# Mutating a nanobody against a fission yeast RRM domain

The target is the RRM domain of the probable U2 small nuclear ribonucleoprotein B'' from Schizosaccharomyces pombe.

Target sequence: NTLYVNNLNDKINKNDLRTALYMLFSTYGTVVDIVALKTPKMRGQAHVVFFDPSAAAIAMKALKNFIFFGKEMKIQYAHS

Starting nanobody, numbered sequentially along the chain: EVQLVESGGGLVQAGGSLRLSCVASGITVENSFLAWYRQPPGNERDWVATIFGGITVYADSVKGRFTVSRDNAKNTLYLQMNSLEPEDTATYYCWDNFNRIWGQGTLVTVSS

Here is the predicted structure of the unmutated complex.
Amino acid sequence: NTLYVNNLNDKINKNDLRTALYMLFSTYGTVVDIVALKTPKMRGQAHVVFFDPSAAAIAMKALKNFIFFGKEMKIQYAHS
Amino acid sequence: EVQLVESGGGLVQAGGSLRLSCVASGITVENSFLAWYRQPPGNERDWVATIFGGITVYADSVKGRFTVSRDNAKNTLYLQMNSLEPEDTATYYCWDNFNRIWGQGTLVTVSS
């Protein structure tokens, strides 16, 4: 039920990034949490936690090759 | 059917200003995920700015000089370009992120 998102525009401040991801991913289901860290190792990355795993699958399909603030957002399941 | 129609391009002197318009149909600009891109002659299409909800983000090359705004009553997205430089010469495109639709583009030429 968690998606790992990377290749994000790291010039966006942390609060705006969380808000924008929330608005986008909420289209596909109930978002429980969004974790976005700005450390050198975690910049340009975020985890989006859905309540329902089916919503995560729908979001992944719908956002394939989706350009997010000038960069193509990459989405994977956050299994391991 | 979603359509985006850009206008307002033209020839302008360096240091000048120009406002581009993107008139939308089939979507409501207020609720949309929209962007401006530009393609300089002989080059790839470059991201300029994106607006989504209350958030607007600009490419570093235009920050402080370009401003995106909306007129919801006219269902139109604007790009106000100030302090134009010859390097800003390009065809400017409006982009609908959700529907993945480009407009036809409007040419801006900045002369020195």

All structures and outcomes here are computed predictions, and none has been tested by experiment.

## I55L/V57P/R100Q

The predicted effect of I55L/V57P/R100Q is reduced target engagement relative to the starting design, which remains the incumbent, our best design so far. In the binder's CDR2, position 55 loses the target's Phe69 and position 57 loses its Ile12. In CDR3, Gln100 hydrogen-bonds to the target backbone at Ile67, where arginine reached Lys64. The salt bridge from binder Asp60 to target Lys11 also goes, and no single mutation can be blamed.

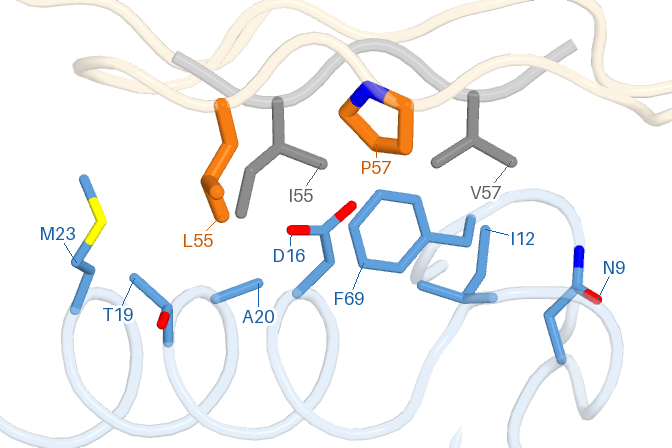
I55L and V57P near target Ile12, Asp16 and Phe69, with old side chains gray, new ones orange and target residues blue. Each close-up shows one of several predicted models, with close polar atoms joined by dashes; the discussion ignores those that don't recur across predictions.

## F52M

Predicted binding with F52M worsens. Methionine at this CDR2 position meets the same helix residues as phenylalanine, the target's Ala20, Met23 and Leu24, while binder Phe33 trades target Phe69 for Leu24. A rigid ring may fill this hydrophobic patch better than a flexible chain, and Phe52 stays.

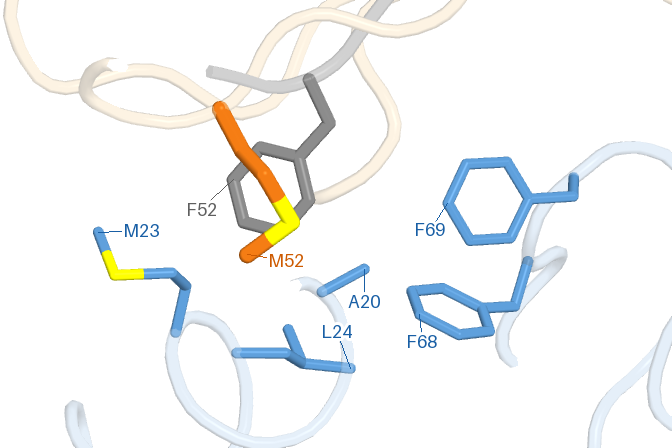
F52M beside target Ala20, Met23 and Leu24.

## F52V/N97S/R100T

In our computational screen, F52V/N97S/R100T is predicted to weaken binding, so it is dropped. The binder's shorter Val52 no longer reaches target Leu24, and its Ser97 and Thr100 give up hydrogen bonds to the target backbone at Ile67 and Lys64. Either loop's losses could account for the decline.

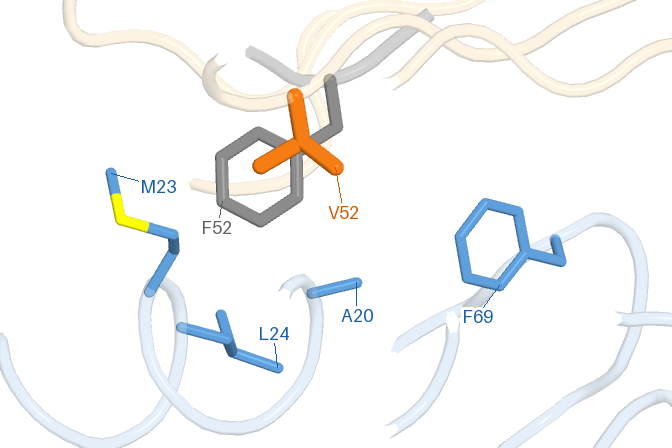
F52V with target Ala20, Met23, Leu24 and Phe69.

## T50I/F52L/G53L

With T50I/F52L/G53L, modelled engagement falls far below the incumbent's. Beforehand, binder Thr50 rests on target Phe69, Phe52 covers the helix, and Gly53 just grazes target Met23. The candidate has no reliable placement, so its contacts are unknown. Added bulk at 50 and 53 might crowd CDR2 just as it loses its ring.

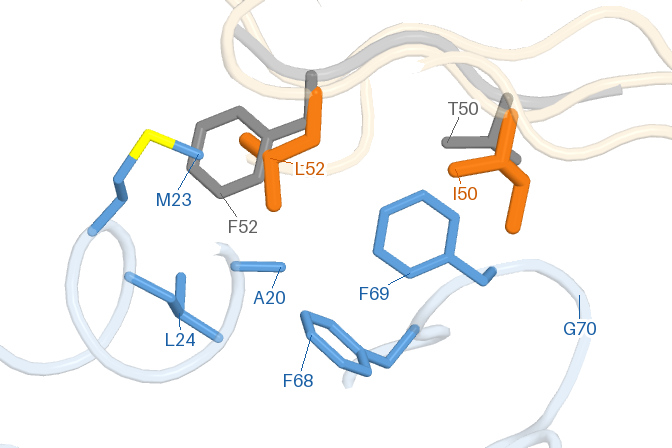
F52L and T50I, laid onto the earlier design's pose, near target Met23, Leu24 and Phe69.

## I55L

Predicted binding holds with I55L alone. Binder Leu55 keeps the target's Asp16 and Ala20 but loses Thr19 and Phe69, and the salt bridge to target Lys11 disappears. Meanwhile, framework residues Tyr37 and Trp47 pick up target Gly70 and Ile12, respectively. The gains and losses seem to cancel, and the incumbent keeps isoleucine.

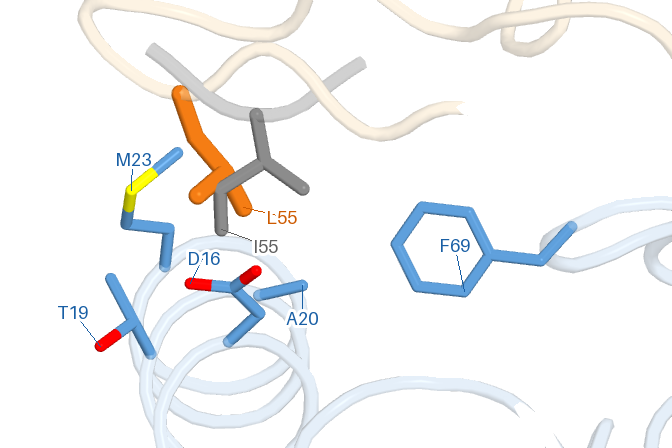
I55L among target Asp16, Thr19, Ala20 and Phe69.

## V29I/I55L/N99K

The screen predicts that V29I/I55L/N99K leaves binding about unchanged. Binder positions 29 in CDR1 and 99 in CDR3 make no lasting target contact before or after, and the interface rearranges just as it does with I55L alone. The extra mutations look like passengers, and none is kept.

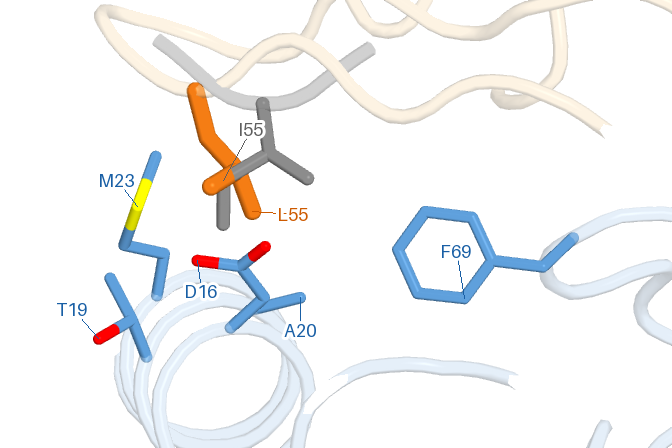
I55L in this candidate, beside target Asp16, Ala20 and Phe69.

## I55L/V57R/N97L

Computed engagement with I55L/V57R/N97L is sharply reduced, and no dependable bound arrangement emerges. The incumbent's Val57 lies against target Ile12 and Phe69, a greasy spot that may suit charged arginine poorly. Its Asn97 touches target Phe66 and bonds to the Ile67 backbone, and leucine's side chain cannot hydrogen-bond. Since I55L is tolerated alone, suspicion falls on its companions.

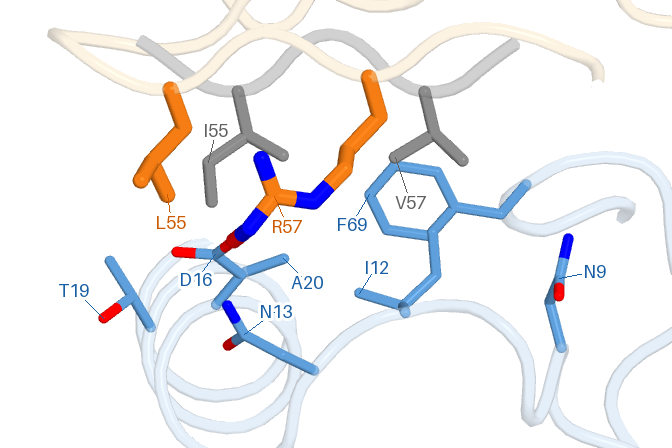
I55L and V57R near target Ile12, Asp16 and Phe69.

## F33V/T50L/I55S

Predicted binding with F33V/T50L/I55S worsens greatly, leaving the nanobody's position uncertain. In the incumbent, Phe33 of CDR1 meets the target's Phe66, Phe68 and Phe69, and binder Thr50 and Ile55 also lean on Phe69. Reshaping so much around one ring may be too disruptive, though the individual effects cannot be separated.

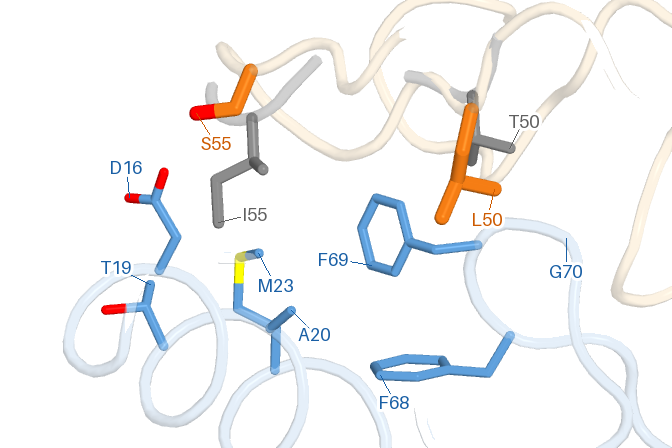
I55S and T50L, superimposed on the earlier design's pose, near target Asp16, Ala20 and Phe69.

## I55L/N97I/R100N

Our screen predicts much weaker binding for I55L/N97I/R100N, with no trustworthy complex to inspect. Beyond the tolerated I55L, this candidate replaces binder Asn97 and Arg100, which tie CDR3 to the target backbone at Ile67 and Lys64. Disturbing those ties is a plausible cause, and the starting design remains the incumbent.

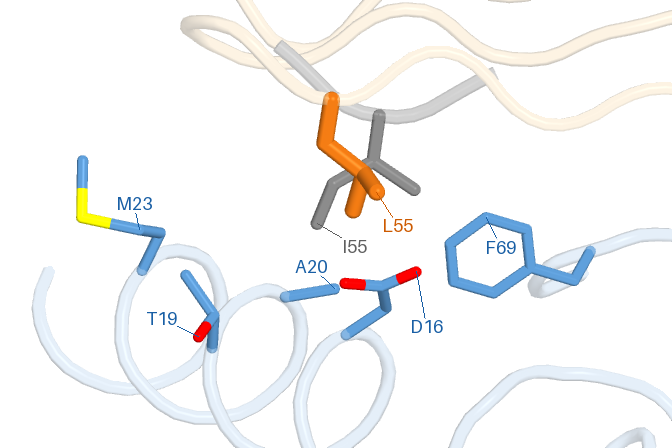
I55L with target Asp16, Thr19, Ala20 and Met23.

## T56I

The predicted effect of T56I is improved engagement relative to the incumbent. Neither threonine nor isoleucine at this CDR2 position touches the target consistently. Elsewhere, binder Phe52 gains target Phe69 and binder Asn97 loses target Phe66. The contacts do not really explain the gain, although an indirect effect on loop shape is possible. T56I is carried forward.

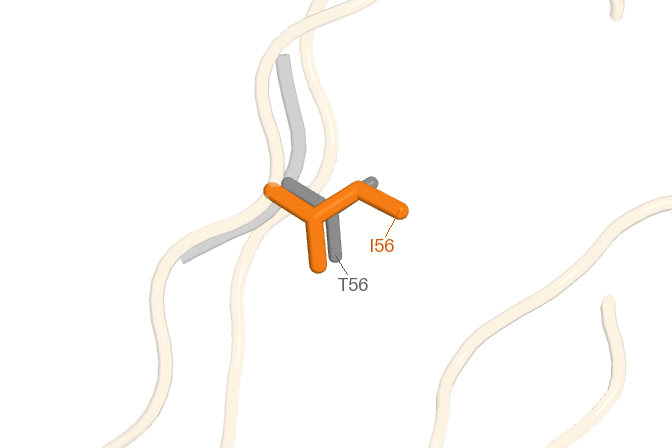
T56I, with no target residue close enough to draw.

## F33L/V57F/F98M

Modelled binding with F33L/V57F/F98M worsens, and the candidate is dropped. The binder's larger Phe57 adds the target's Asp16, Ala20 and Met23 to its neighbors, but the nanobody shifts. Its Leu33 only brushes target Phe66, where phenylalanine covered the aromatic cluster, and its Met98 loses target Leu24. Extra packing in one place apparently cannot repay the losses elsewhere.

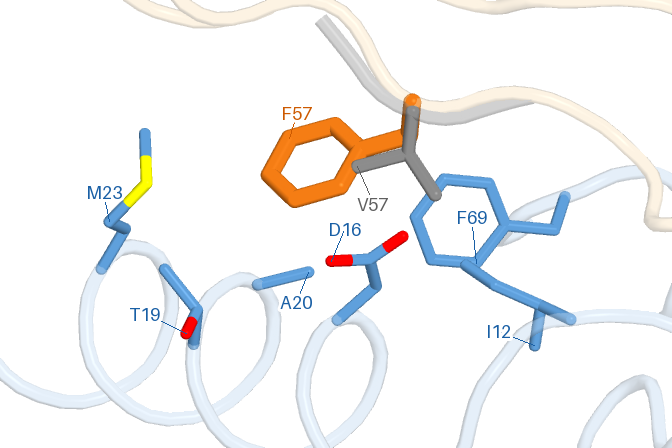
V57F near target Ile12, Met23 and Phe69, with the old binder laid onto the new pose.

## T28N/G53A/N97S

In the screen, T28N/G53A/N97S is predicted to strengthen binding. Binder Ala53 brings a methyl group to CDR2 and now rests against target Met23. The binder's Ser97 keeps the hydrogen bond to the target's Ile67 backbone and regains Phe66, while position 28 in CDR1 still makes no steady contact. Small, close-fitting side chains may explain the gain, but none is tested alone. All three mutations join the incumbent.

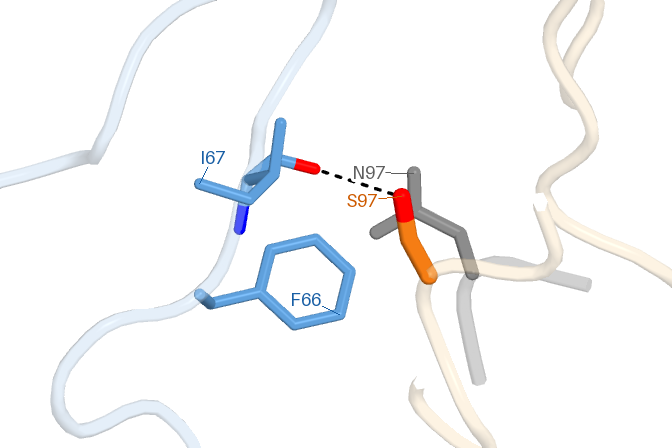
N97S beside target Phe66 and Ile67.

## F33I/F98S/R100Y

Expected engagement with F33I/F98S/R100Y is reduced, so the incumbent stands. Binder Ile33 keeps the target's Phe66 and Phe68 but misses Phe69. In CDR3, Ser98 and Tyr100 merely skim target Phe66, where Phe98 offered hydrophobic packing and Arg100 a hydrogen bond to the target backbone. Binder Ser97 loses its bond too, suggesting that the whole loop sits less securely.

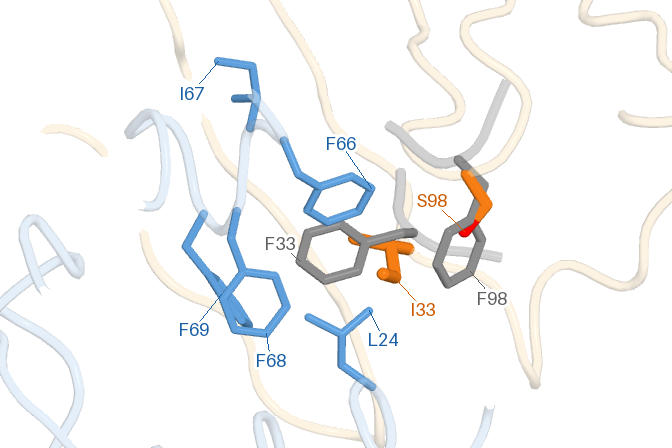
F33I and F98S near target Leu24, Phe66, Phe68 and Phe69.

## F33Y

Predicted binding with F33Y worsens sharply, and it is rejected. Binder Tyr33 gains hydrogen bonds to the target backbone at Ile67 and Phe69, yet stops packing against Phe69, and binder Ser97 loses its own bond to Ile67. The added hydroxyl may crowd this site and compete with serine. New hydrogen bonds are not automatically a net gain.

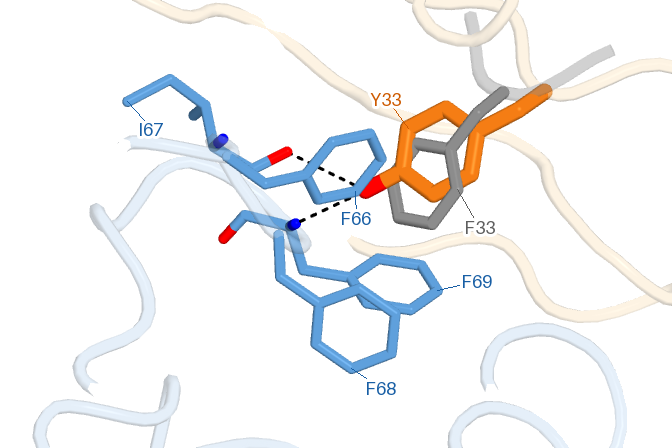
F33Y with target Phe66, Ile67, Phe68 and Phe69.

## I55F/V57Y/S97W

The screen predicts that I55F/V57Y/S97W greatly weakens binding, and it finds no convincing fit. The incumbent's Ile55 and Val57 both sit against target Phe69, and its Ser97 lies close to the target backbone. Large aromatic rings probably overfill at least one of these spaces, and none is kept.

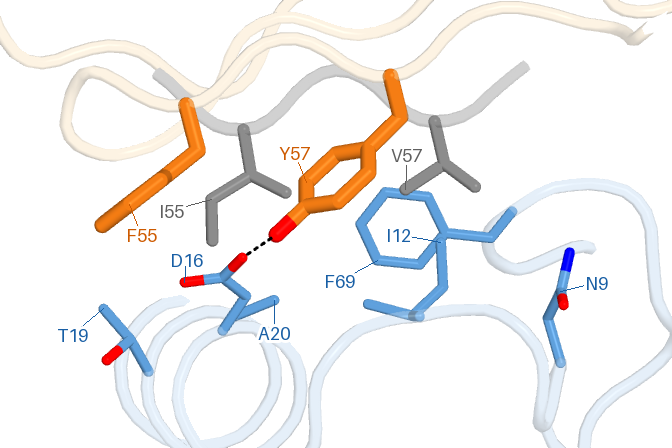
V57Y and I55F near target Ile12, Asp16, Ala20 and Phe69.

## S32E/F33V/F52Y

With S32E/F33V/F52Y, predicted engagement improves, making this the new incumbent. Binder Tyr52 retains phenylalanine's contacts, adds target Phe68, and hydrogen-bonds to the target backbone at Met23 and Leu24. In CDR1, the smaller Val33 keeps target Phe66 and Phe68 but releases Phe69, and Glu32, like serine, has no regular partner. Binder Trp95 also gains target Ile67, and binder Arg100 bonds to the target's Asn65 backbone. Valine may make room for tyrosine, though no candidate separates their contributions.

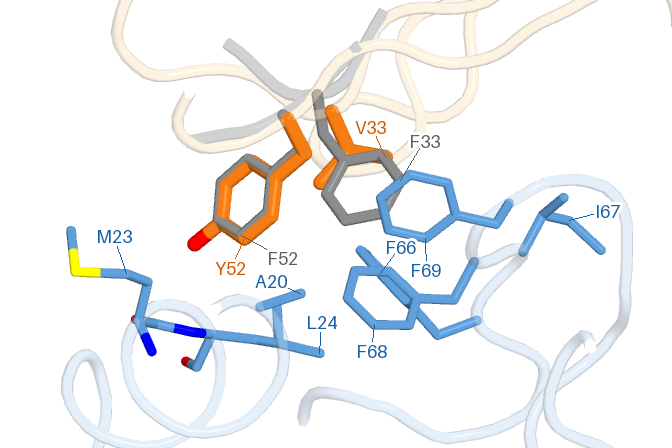
F52Y and F33V among target Met23, Leu24, Phe66, Phe68 and Phe69.

## Y52H

Computed binding with Y52H becomes far worse, so tyrosine stays. Binder His52 touches the same target residues, but bonds to the backbone of Ala20 instead of Met23 and Leu24. Its smaller, more polar ring probably covers the hydrophobic patch less well and lacks the reach of tyrosine's hydroxyl.

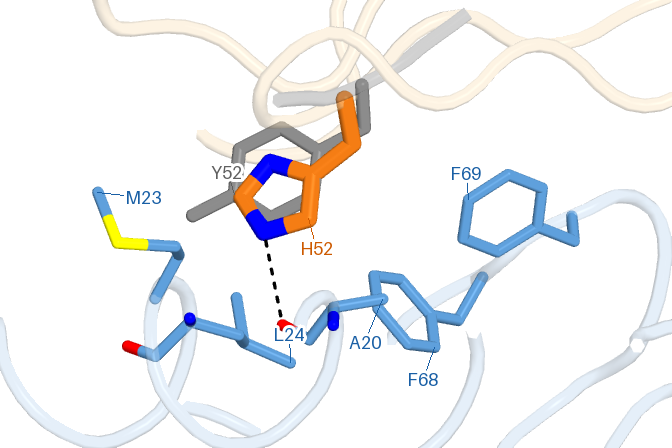
Y52H beside target Ala20, Met23 and Leu24.

## I55E

In our screen, I55E is predicted to weaken binding severely, leaving no reliable pose. Binder Ile55, which stays, lies against the target's Asp16, Thr19, Ala20 and Phe69. Glutamate would put a negative charge next to that aspartate and against nonpolar surface, so repulsion and the cost of shedding water are likely culprits.

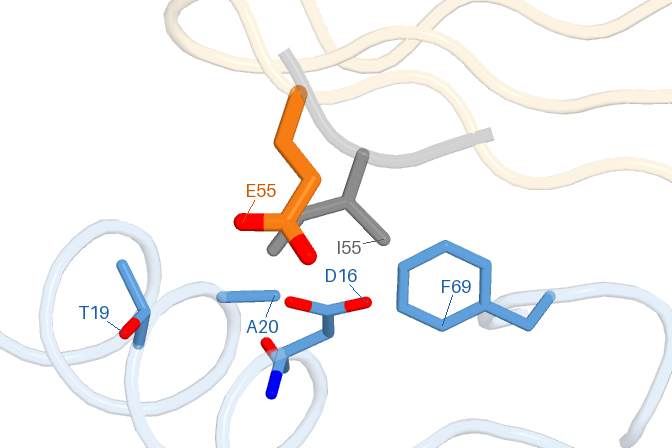
I55E near target Asp16, Thr19, Ala20 and Phe69.

## I55N/W95Y/R100Q

Modelled engagement with I55N/W95Y/R100Q is greatly reduced, and the discarded candidate cannot be placed with confidence. It makes binder position 55 polar, shrinks the ring that meets target Ile67, and removes an arginine that by now bonds to the target backbone at Ala62, Lys64 and Asn65. Any of these could contribute.

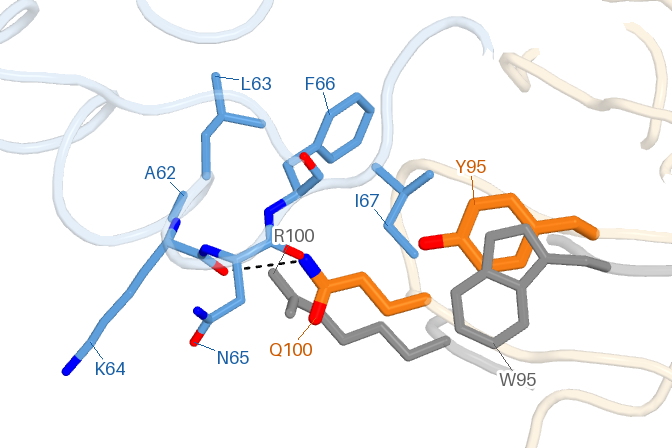
R100Q and W95Y near target Ala62, Lys64, Asn65 and Ile67.

## What this target wants from a binder

The best design carries T28N/S32E/F33V/F52Y/G53A/T56I/N97S. It is predicted to bind far better than the start, with a confidently modelled interface.

Final sequence: EVQLVESGGGLVQAGGSLRLSCVASGINVENEVLAWYRQPPGNERDWVATIYAGIIVYADSVKGRFTVSRDNAKNTLYLQMNSLEPEDTATYYCWDSFNRIWGQGTLVTVSS

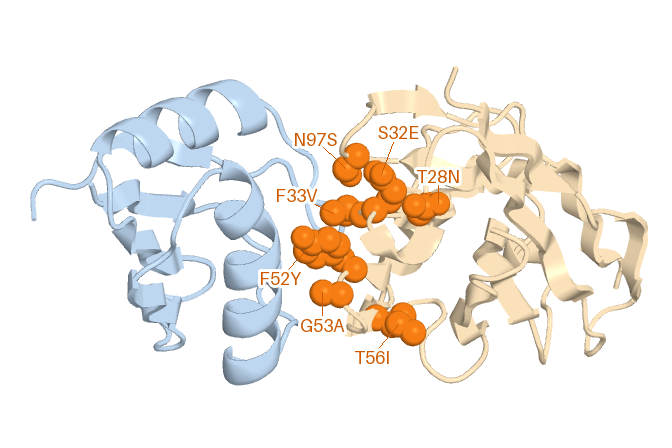
The final complex, with the target pale blue, the binder pale orange and side chains that differ from the start as orange spheres.

The predictions favor a close hydrophobic fit over the target's helical Ala20, Met23 and Leu24 and its loop residues Phe66, Phe68 and Phe69. Binder position 52 does best with a large aromatic ring, particularly a tyrosine that reaches the helix backbone, accompanied by valine at 33 and alanine at 53. Position 55 suits isoleucine or leucine, and 57 a compact valine, with the binder's Trp47 and Thr50 completing the packing around target Phe69.

In CDR3, the favored arrangement has a small polar residue at 97 and arginine at 100 bonding to the target backbone, while Trp95 and Phe98 supply aromatic packing. Framework Asp60 pairs with target Lys11, and isoleucine at binder position 56 appears to help indirectly.

The predictions argue against negative charge at binder position 55, methionine or histidine at 52, and tyrosine at 33. More tentatively, because these appear only in combinations, they discourage larger side chains at 50 and 57, bulky hydrophobic ones at 97, and replacing Phe98 or Arg100.